The surface that this nanobody covers combines a helical stretch near the target's C terminus with neighbouring strands, which carry hydrophobic and acidic side chains. The target is a DUF402 domain-containing protein from Bacillales.

Target sequence: MENNMITVQALKYGDRLHYEWSTTLLEQTDTHIFVLGEQGRKLKHYTKDQIFTVENWTIEFFSFDSWFTVSADVVGGEINQYYCNINQPAKIQDNVVSFVDLDLDLVYRNDRWMVVDEDEFASNAIKFGYPSELIHRARKELEGLQERISKKLFPFDGAIEQFIGIIP

Starting nanobody: EVQLLESGGGEVQPGGSLRLSCAASGFTLSSHVMHWYRQAPGKQREWVSTILRDGRTFYAESVKGRFTISRDNAKNTLYLQMSSLRAEDTAVYYCARISGLGGKNKVWGQGTLVTVKP

Here is the predicted structure of the unmutated complex.
């Protein structure tokens, strides 16, 4: 059985494709998908019409029900950073996973979780015309993500880490 | 309590075959991604193979085409079928489950020694 390739598309609010990259399927259910970002994968930047090479290995999680993603950088058999985006729930069709990135982020690095890019969130809310209810929802979902992490609820219950061994 | 117990190692001639077993207790093996690793004398422990929950498998380049990972869910047991064995396959083989923040909780068995005589 062949391993499925999954294309990931990050959109900006208002249906504008911003980034695209290829991954390998790890696990898909009705509520989520895990994928492998291989070292050397190409990231297409649609605004600049440029292709970048991504050098880190990642395990990436996309929820079809919840308003976040997780990207976990794997180095030396351990995860050294978790990067979570607040986004509208991902969708999958024809092996393409897409999500609307709202540019509000939560990062684990150096043994602590930190909210980052709040100024970018505010700037992009104006630039892309986020309705006030979207702004309120995104902030509520960030709080919910922080609570989910503190309670070690899925996917922060070991589900991400189980895939580490596949990375050489 | 979670335990993994490897067995099936031994001495074999080059080109020979062995089947390793890993009996799991304290958890349902099919609910987890499971791995085989090996450690040759004087070397770091290295990844060999992985089986996903849906049964898809992955292999290190050095063993691809010669080794097959599988499991028997009714017996809660993981297997590594090894064929076309080479001297460089000599190592202690471990099955593993990885969990915990950063992947720092690795559950290993005691290991089973495979010796491929030169």
């Amino acid at each position: 059985m062949e391993n499925n390739m999954i294309t990931v598309q990050a959109l900006k609010y208002g249906d504008r494709l911003h980034y695209e990259w290829s991954t390998t399927l790890l696990e898909q259910t009705d509520t989520h998908i895990f994928v492998l970002g291989e070292q050397g994968r190409k990231l297409k930047h649609y605004t600049k019409d440029q292709i970048f090479t991504v050098e880190n290995w990642t395990i990436e999680f996309f929820s079809f029900d919840s308003w976040f993603t997780v990207s976990a950088d794997v180095v030396g058999g351990e995860i050294n950073q978790y990067y979570c985006n607040i986004n509208q729930p991902a969708k999958i069709q024809d092996n393409v996973v897409s999500f609307v990135d709202l540019d509000l982020d939560l990062v684990y690095r150096n043994d602590r979780w930190m909210v980052v890019d709040e100024d970018e969130f505010a700037s992009n809310a104006i630039k892309f015309g986020y309705p006030s209810e979207l702004i309120h929802r995104a902030r509520k979902e960030l709080e919910g993500l922080q609570e989910r992490i503190s309670k070690k609820l899925f996917p922060f219950d070991g589900a991400i880490e189980q895939f580490i061994g596949i990375i050489p | 309590e979670v335990q993994l117990l490897e067995s099936g190692g031994g001495e074999v001639q080059p080109g020979g075959s062995l089947r390793l077993s890993c009996a799991a207790s304290g958890f349902t093996l099919s609910s987890h991604v499971m791995h085989w690793y090996r450690q040759a004398p004087g070397k770091q422990r290295e990844w060999v193979s992985t089986i996903l929950r849906d049964g898809r498998t992955f292999y290190a380049e050095s063993v691809k085409g010669r080794f097959t990972i599988s499991r028997d869910n009714a017996k809660n047991t993981l297997y590594l079928q090894m064929s076309s064995l080479r001297a460089e396959d000599t190592a202690v083989y471990y099955c593993a489950r990885i969990s915990g923040l950063g992947g720092k909780n690795k559950v290993w068995g005691q290991g089973t020694l495979v010796t491929v005589k030169p």

All structures and binding outcomes here come from computation, and none has been measured. Residues are numbered sequentially along each chain, not by an antibody scheme.

In the starting model, the binder's V33 and H35 in CDR1 and W47 in the framework meet the target helix between Q162 and I166. CDR2 reaches the target strand at L25 to E27, while CDR3 lies against target G77 to I79, Y82 and Y108. Each step edits the parent, meaning the best design so far, and is compared with it.

Q: What does S31E in CDR1 do?

A: Predicted binding is essentially unchanged, and the parent stays. Neither serine nor glutamate makes a lasting contact with the target, so the new charge appears to have no partner.

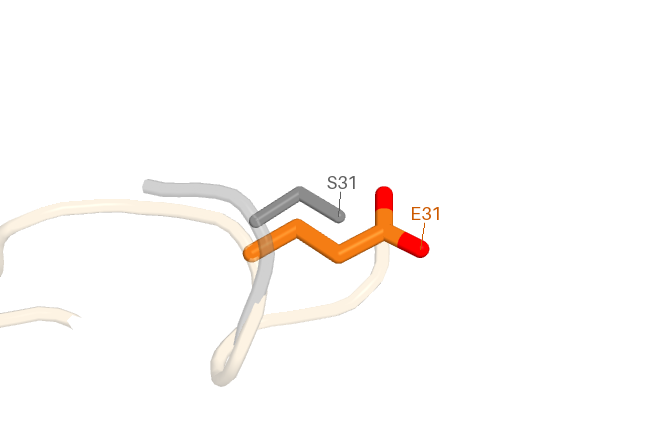
S31E, with no target residue near enough to draw; close-ups show the old side chain in gray, the new one in orange and target residues in blue. Each close-up shows one of several predicted models, with close polar atoms joined by dashes; a bond that most other predictions lack is treated as absent in the text.

Q: How does R56S in CDR2 fare?

A: It is a poorer predicted binder and is set aside. The arginine lies against target L25 and hydrogen-bonds to the backbone of L25 and L26. Serine is probably too short to do the same, though the variant cannot be placed reliably on the target.

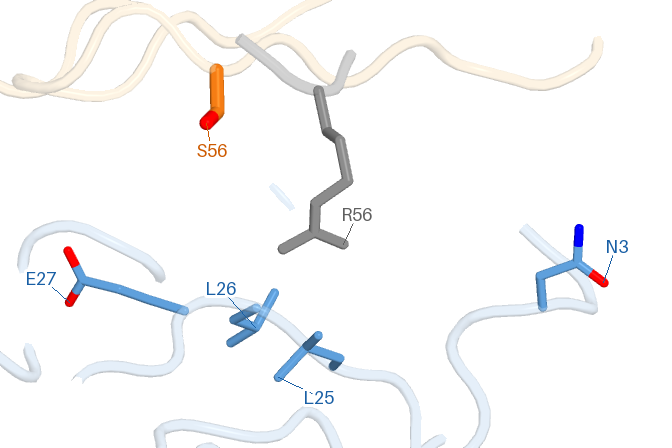
R56S beside target N3, L25, L26 and E27.

Q: What follows from Y59F/L101F, in CDR2 and CDR3?

A: The predicted effect is positive, and both edits are carried forward. Binder position 59 has no persistent contact before or after. At 101, leucine rests against target Y82 and Y108, and phenylalanine also reaches W113. A larger ring plausibly suits this aromatic patch, although this step does not separate the edits. The gain comes despite the loss of a hydrogen bond from the binder's V33 backbone to target Q162.

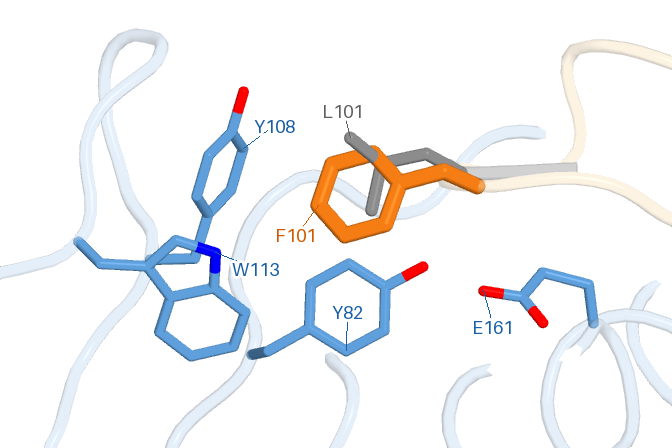
L101F with target Y82, Y108, W113 and E161.

Q: What happens with S99G/F101L, both in CDR3?

A: The pair performs about level with the parent in silico and is not kept. Binder position 99 only grazes target E161, as serine or glycine, while returning to leucine at 101 gives up target W113. Both edits could be neutral, or their effects could cancel.

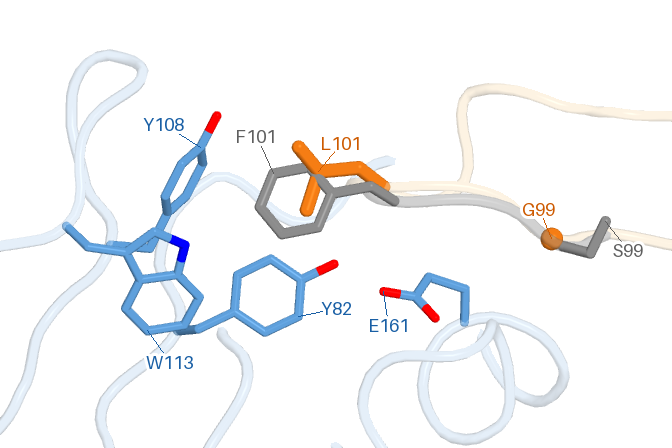
S99G/F101L near target Y82, Y108, W113 and E161.

Q: And what does S99G do alone?

A: It is predicted to boost binding, and the variant becomes the parent. The marginal contact with target E161 is unchanged and does not explain the gain; glycine may let the loop bend more favorably. This variant differs from the previous one only at 101, which supports phenylalanine over leucine there.

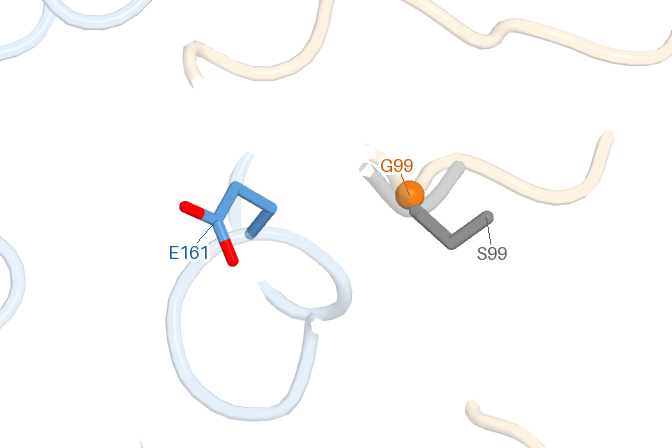
S99G next to target E161.

Q: What comes of H35L/I98M/K104Y, across CDR1 and CDR3?

A: The result is a large predicted loss, so the parent stands. In the parent, H35 hydrogen-bonds to the backbone of target Q162 and sits against G165, I98 brushes the same helix, and K104 leans on target E78. The variant has no dependable modelled position. Leucine cannot supply histidine's hydrogen bond, which is a plausible cause, but any of the edits could contribute.

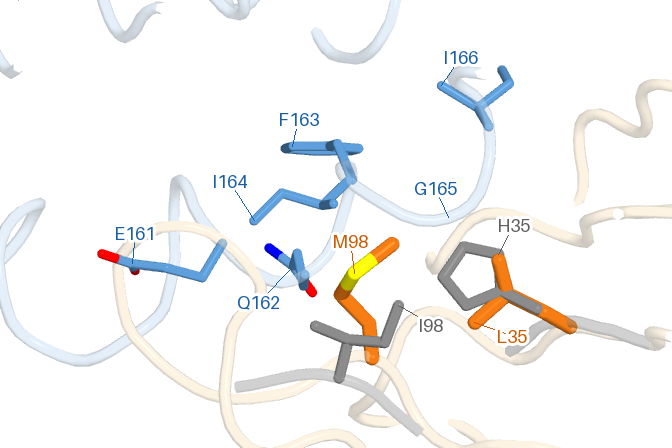
H35L and I98M by target E161 to I166, with the variant laid onto the parent's pose.

Q: How does R53L/K106L, in CDR2 and CDR3, compare?

A: It underperforms by a wide margin in silico and is dropped. The binder's R53 forms a salt bridge with target E27 and a hydrogen bond with Q162, and its K106 hydrogen-bonds to the backbone of target G77. Leucine side chains can do none of this, which may be why the variant's placement becomes uncertain. Each edit's share is unknown.

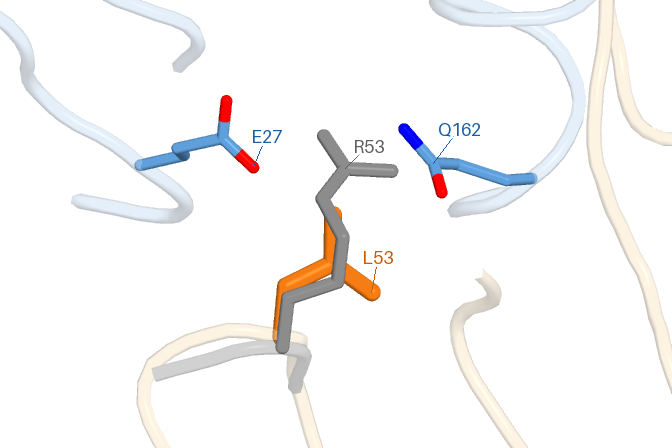
R53L near target E27 and Q162, with the variant superimposed on the parent's pose.

Q: What if R56S is combined with a CDR3 edit, as R56S/N105D?

A: This gives a predicted gain, and both edits join the parent. S56 gives up the arginine's contacts with target L25 and L26, binder position 105 has no stable contact in either form, and binder R53 loses its hydrogen bond to target Q162. The contacts therefore do not account for the result. Since R56S alone is unfavorable on the starting design, either N105D or the edits adopted in between presumably make the difference.

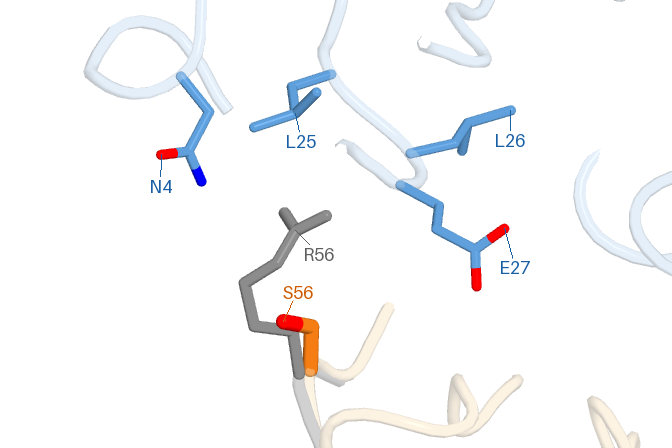
R56S with target N4, L25, L26 and E27.

Q: What is the effect of S31E/R53K/D54S, in CDR1 and CDR2?

A: The variant is a better predicted binder and takes over as parent. Lysine at 53 preserves the salt bridge to target E27, while binder positions 31 and 54 hold no steady contact before or after. No new contact explains the improvement. Removing the negative charge of D54 might help near the acidic E27, but that is conjecture.

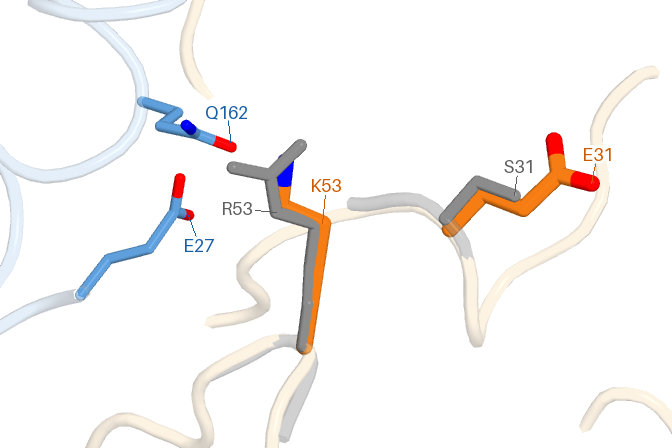
R53K and S31E, shown with target E27 and Q162.

Q: Where does F58S in CDR2 lead?

A: It is predicted to diminish binding sharply, so F58 stays. The phenylalanine nestles against target L26 and I166, linking strand and helix, whereas serine touches only target M1. A small polar side chain probably leaves that hydrophobic surface uncovered. Because the edit comes alone, the loss can be assigned to this position.

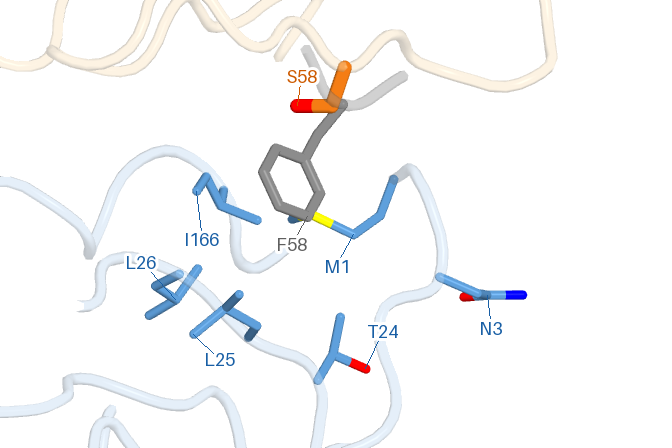
F58S among target M1, N3, T24, L25, L26 and I166.

Q: How does T57Y/F101V, in CDR2 and CDR3, turn out?

A: The predicted effect is negative, and neither edit is kept. Binder position 57 does not engage the target with either residue. V101 leaves target Y82, Y108 and W113 for D157, and the backbone of binder G102 loses its hydrogen bond to Y82. Valine seems too small to hold the loop on the aromatic patch, though T57Y may play a part.

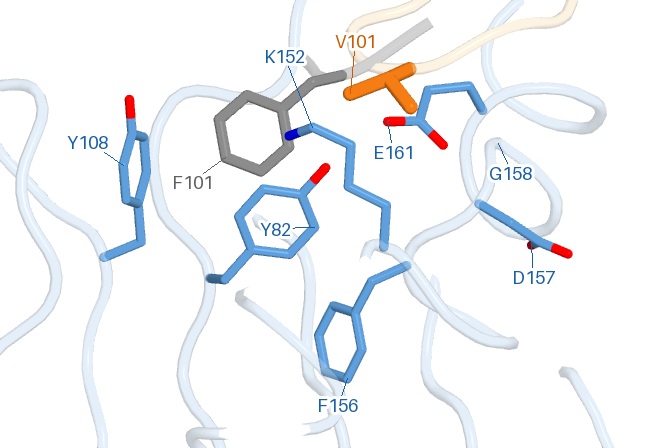
F101V with nearby target residues including Y82, Y108 and D157.

Q: What about K53D/S56F/F101I, in the same loops?

A: This is a far poorer predicted binder, and the parent is retained. No trustworthy arrangement of the complex emerges. Aspartate would put a negative charge where K53 pairs with target E27, and isoleucine removes the ring that meets target Y82, Y108 and W113. S56F adds bulk at a position with no regular contact. Charge repulsion is a reasonable suspect, but it is not tested alone.

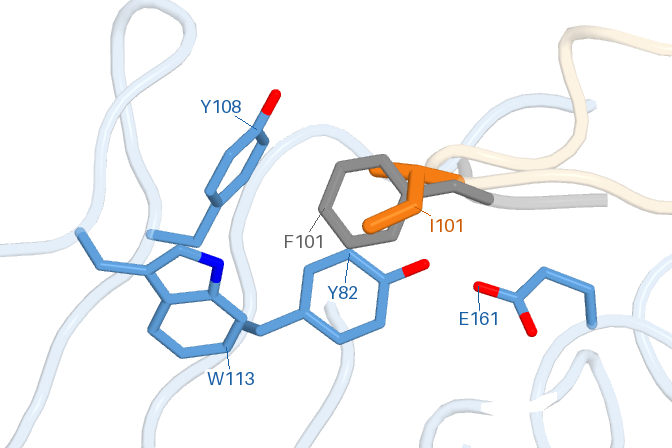
F101I beside target Y82, Y108, W113 and E161.

Q: What happens when E31S restores the original CDR1 residue?

A: The predicted effect is neutral, and the parent keeps E31. Again, neither side chain settles against the target. This suggests that the earlier gain from S31E/R53K/D54S comes from R53K, D54S or both.

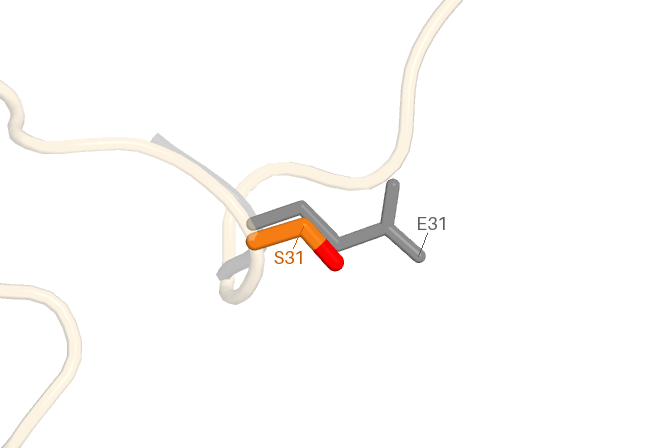
E31S, with no target residue close enough to be shown.

Q: How does K53R/F101L/K106S, in CDR2 and CDR3, perform?

A: It brings a large predicted loss and is discarded. The variant's position on the target is unresolved. In the parent, K53 pairs with target E27, F101 covers the aromatic patch, and K106 bonds to the backbone of target G77 and forms a salt bridge with E78. Earlier parents engage the target with R53 and L101, so suspicion falls on K106S, perhaps compounded by the loss of the ring at 101.

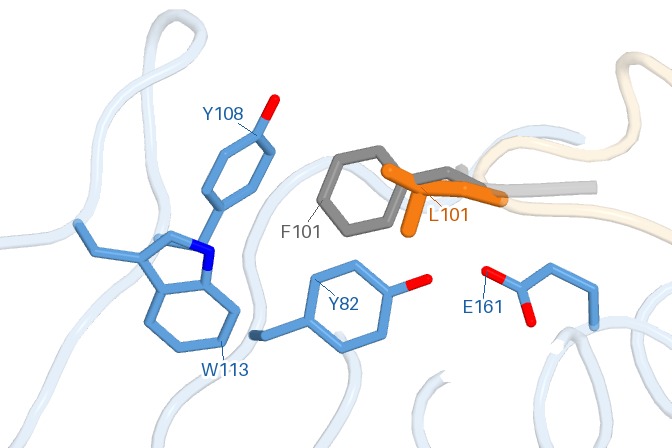
F101L near target Y82, Y108, W113 and E161.

Q: What results from H35Q/S56R/F58W, in CDR1 and CDR2?

A: The variant underperforms heavily in silico, leaving the parent in place. Its binding geometry is too uncertain to interpret. Glutamine may not reproduce the fit of H35 against target Q162 and G165, and tryptophan may be too bulky where F58 meets target L26 and I166. Arginine replaces a serine with no lasting contact and is accommodated in earlier parents, making it a less likely cause, though no edit is isolated.

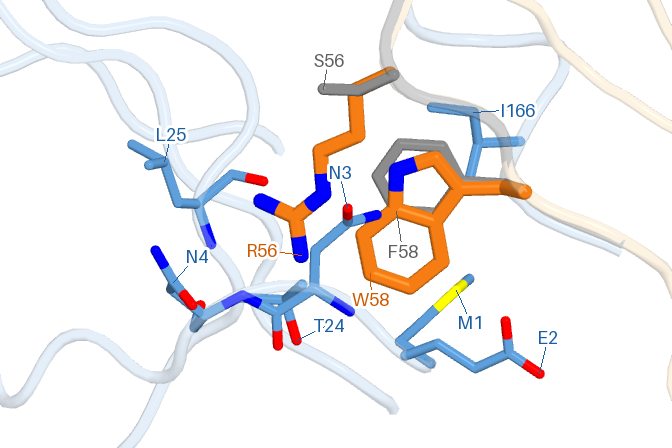
F58W and S56R near target residues including M1, N3, L25 and I166, with the variant overlaid on the parent's pose.

The best design overall carries S31E/R53K/D54S/R56S/Y59F/S99G/L101F/N105D. It is a far better predicted binder than the starting nanobody, and its interface is modelled with moderate confidence.

Final sequence: EVQLLESGGGEVQPGGSLRLSCAASGFTLSEHVMHWYRQAPGKQREWVSTILKSGSTFFAESVKGRFTISRDNAKNTLYLQMSSLRAEDTAVYYCARIGGFGGKDKVWGQGTLVTVKP

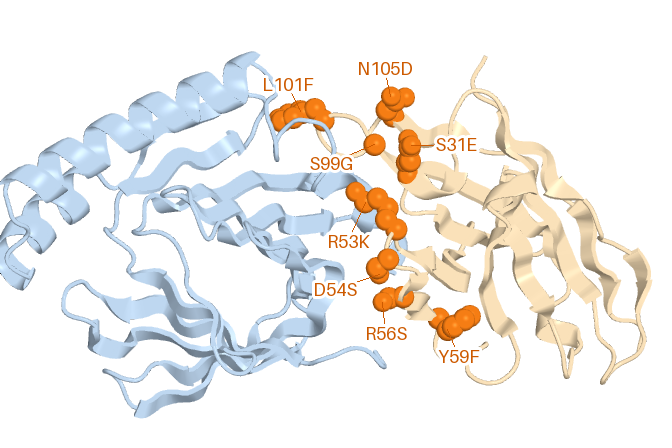
The whole final complex, with the target in pale blue, the binder in pale orange and side chains that differ from the start as orange spheres.

For this target, the predictions favor a binder with phenylalanine at 58, against target L26 and I166, and at 101, against target Y82, Y108 and W113. Binder V33, H35, W47, T50, L52 and I98 cover the helix, with H35 and W47 hydrogen-bonding to its backbone, while the backbone of binder G102 bonds to target I79 and Y82. Most of these supporting positions are untested.

The predictions also favor positive side chains facing the target's glutamates: binder K53 at E27 and K106 at E78. The evidence for these, as for H35, comes from combined edits. Glycine is preferred to serine at binder position 99, while serine and glutamate serve equally at 31.

The clearest thing to avoid is a small polar residue such as serine at 58. Designs with an aliphatic residue in place of F101, without the positive charges at 53 and 106, or with H35 replaced are also disfavored in the combinations modelled.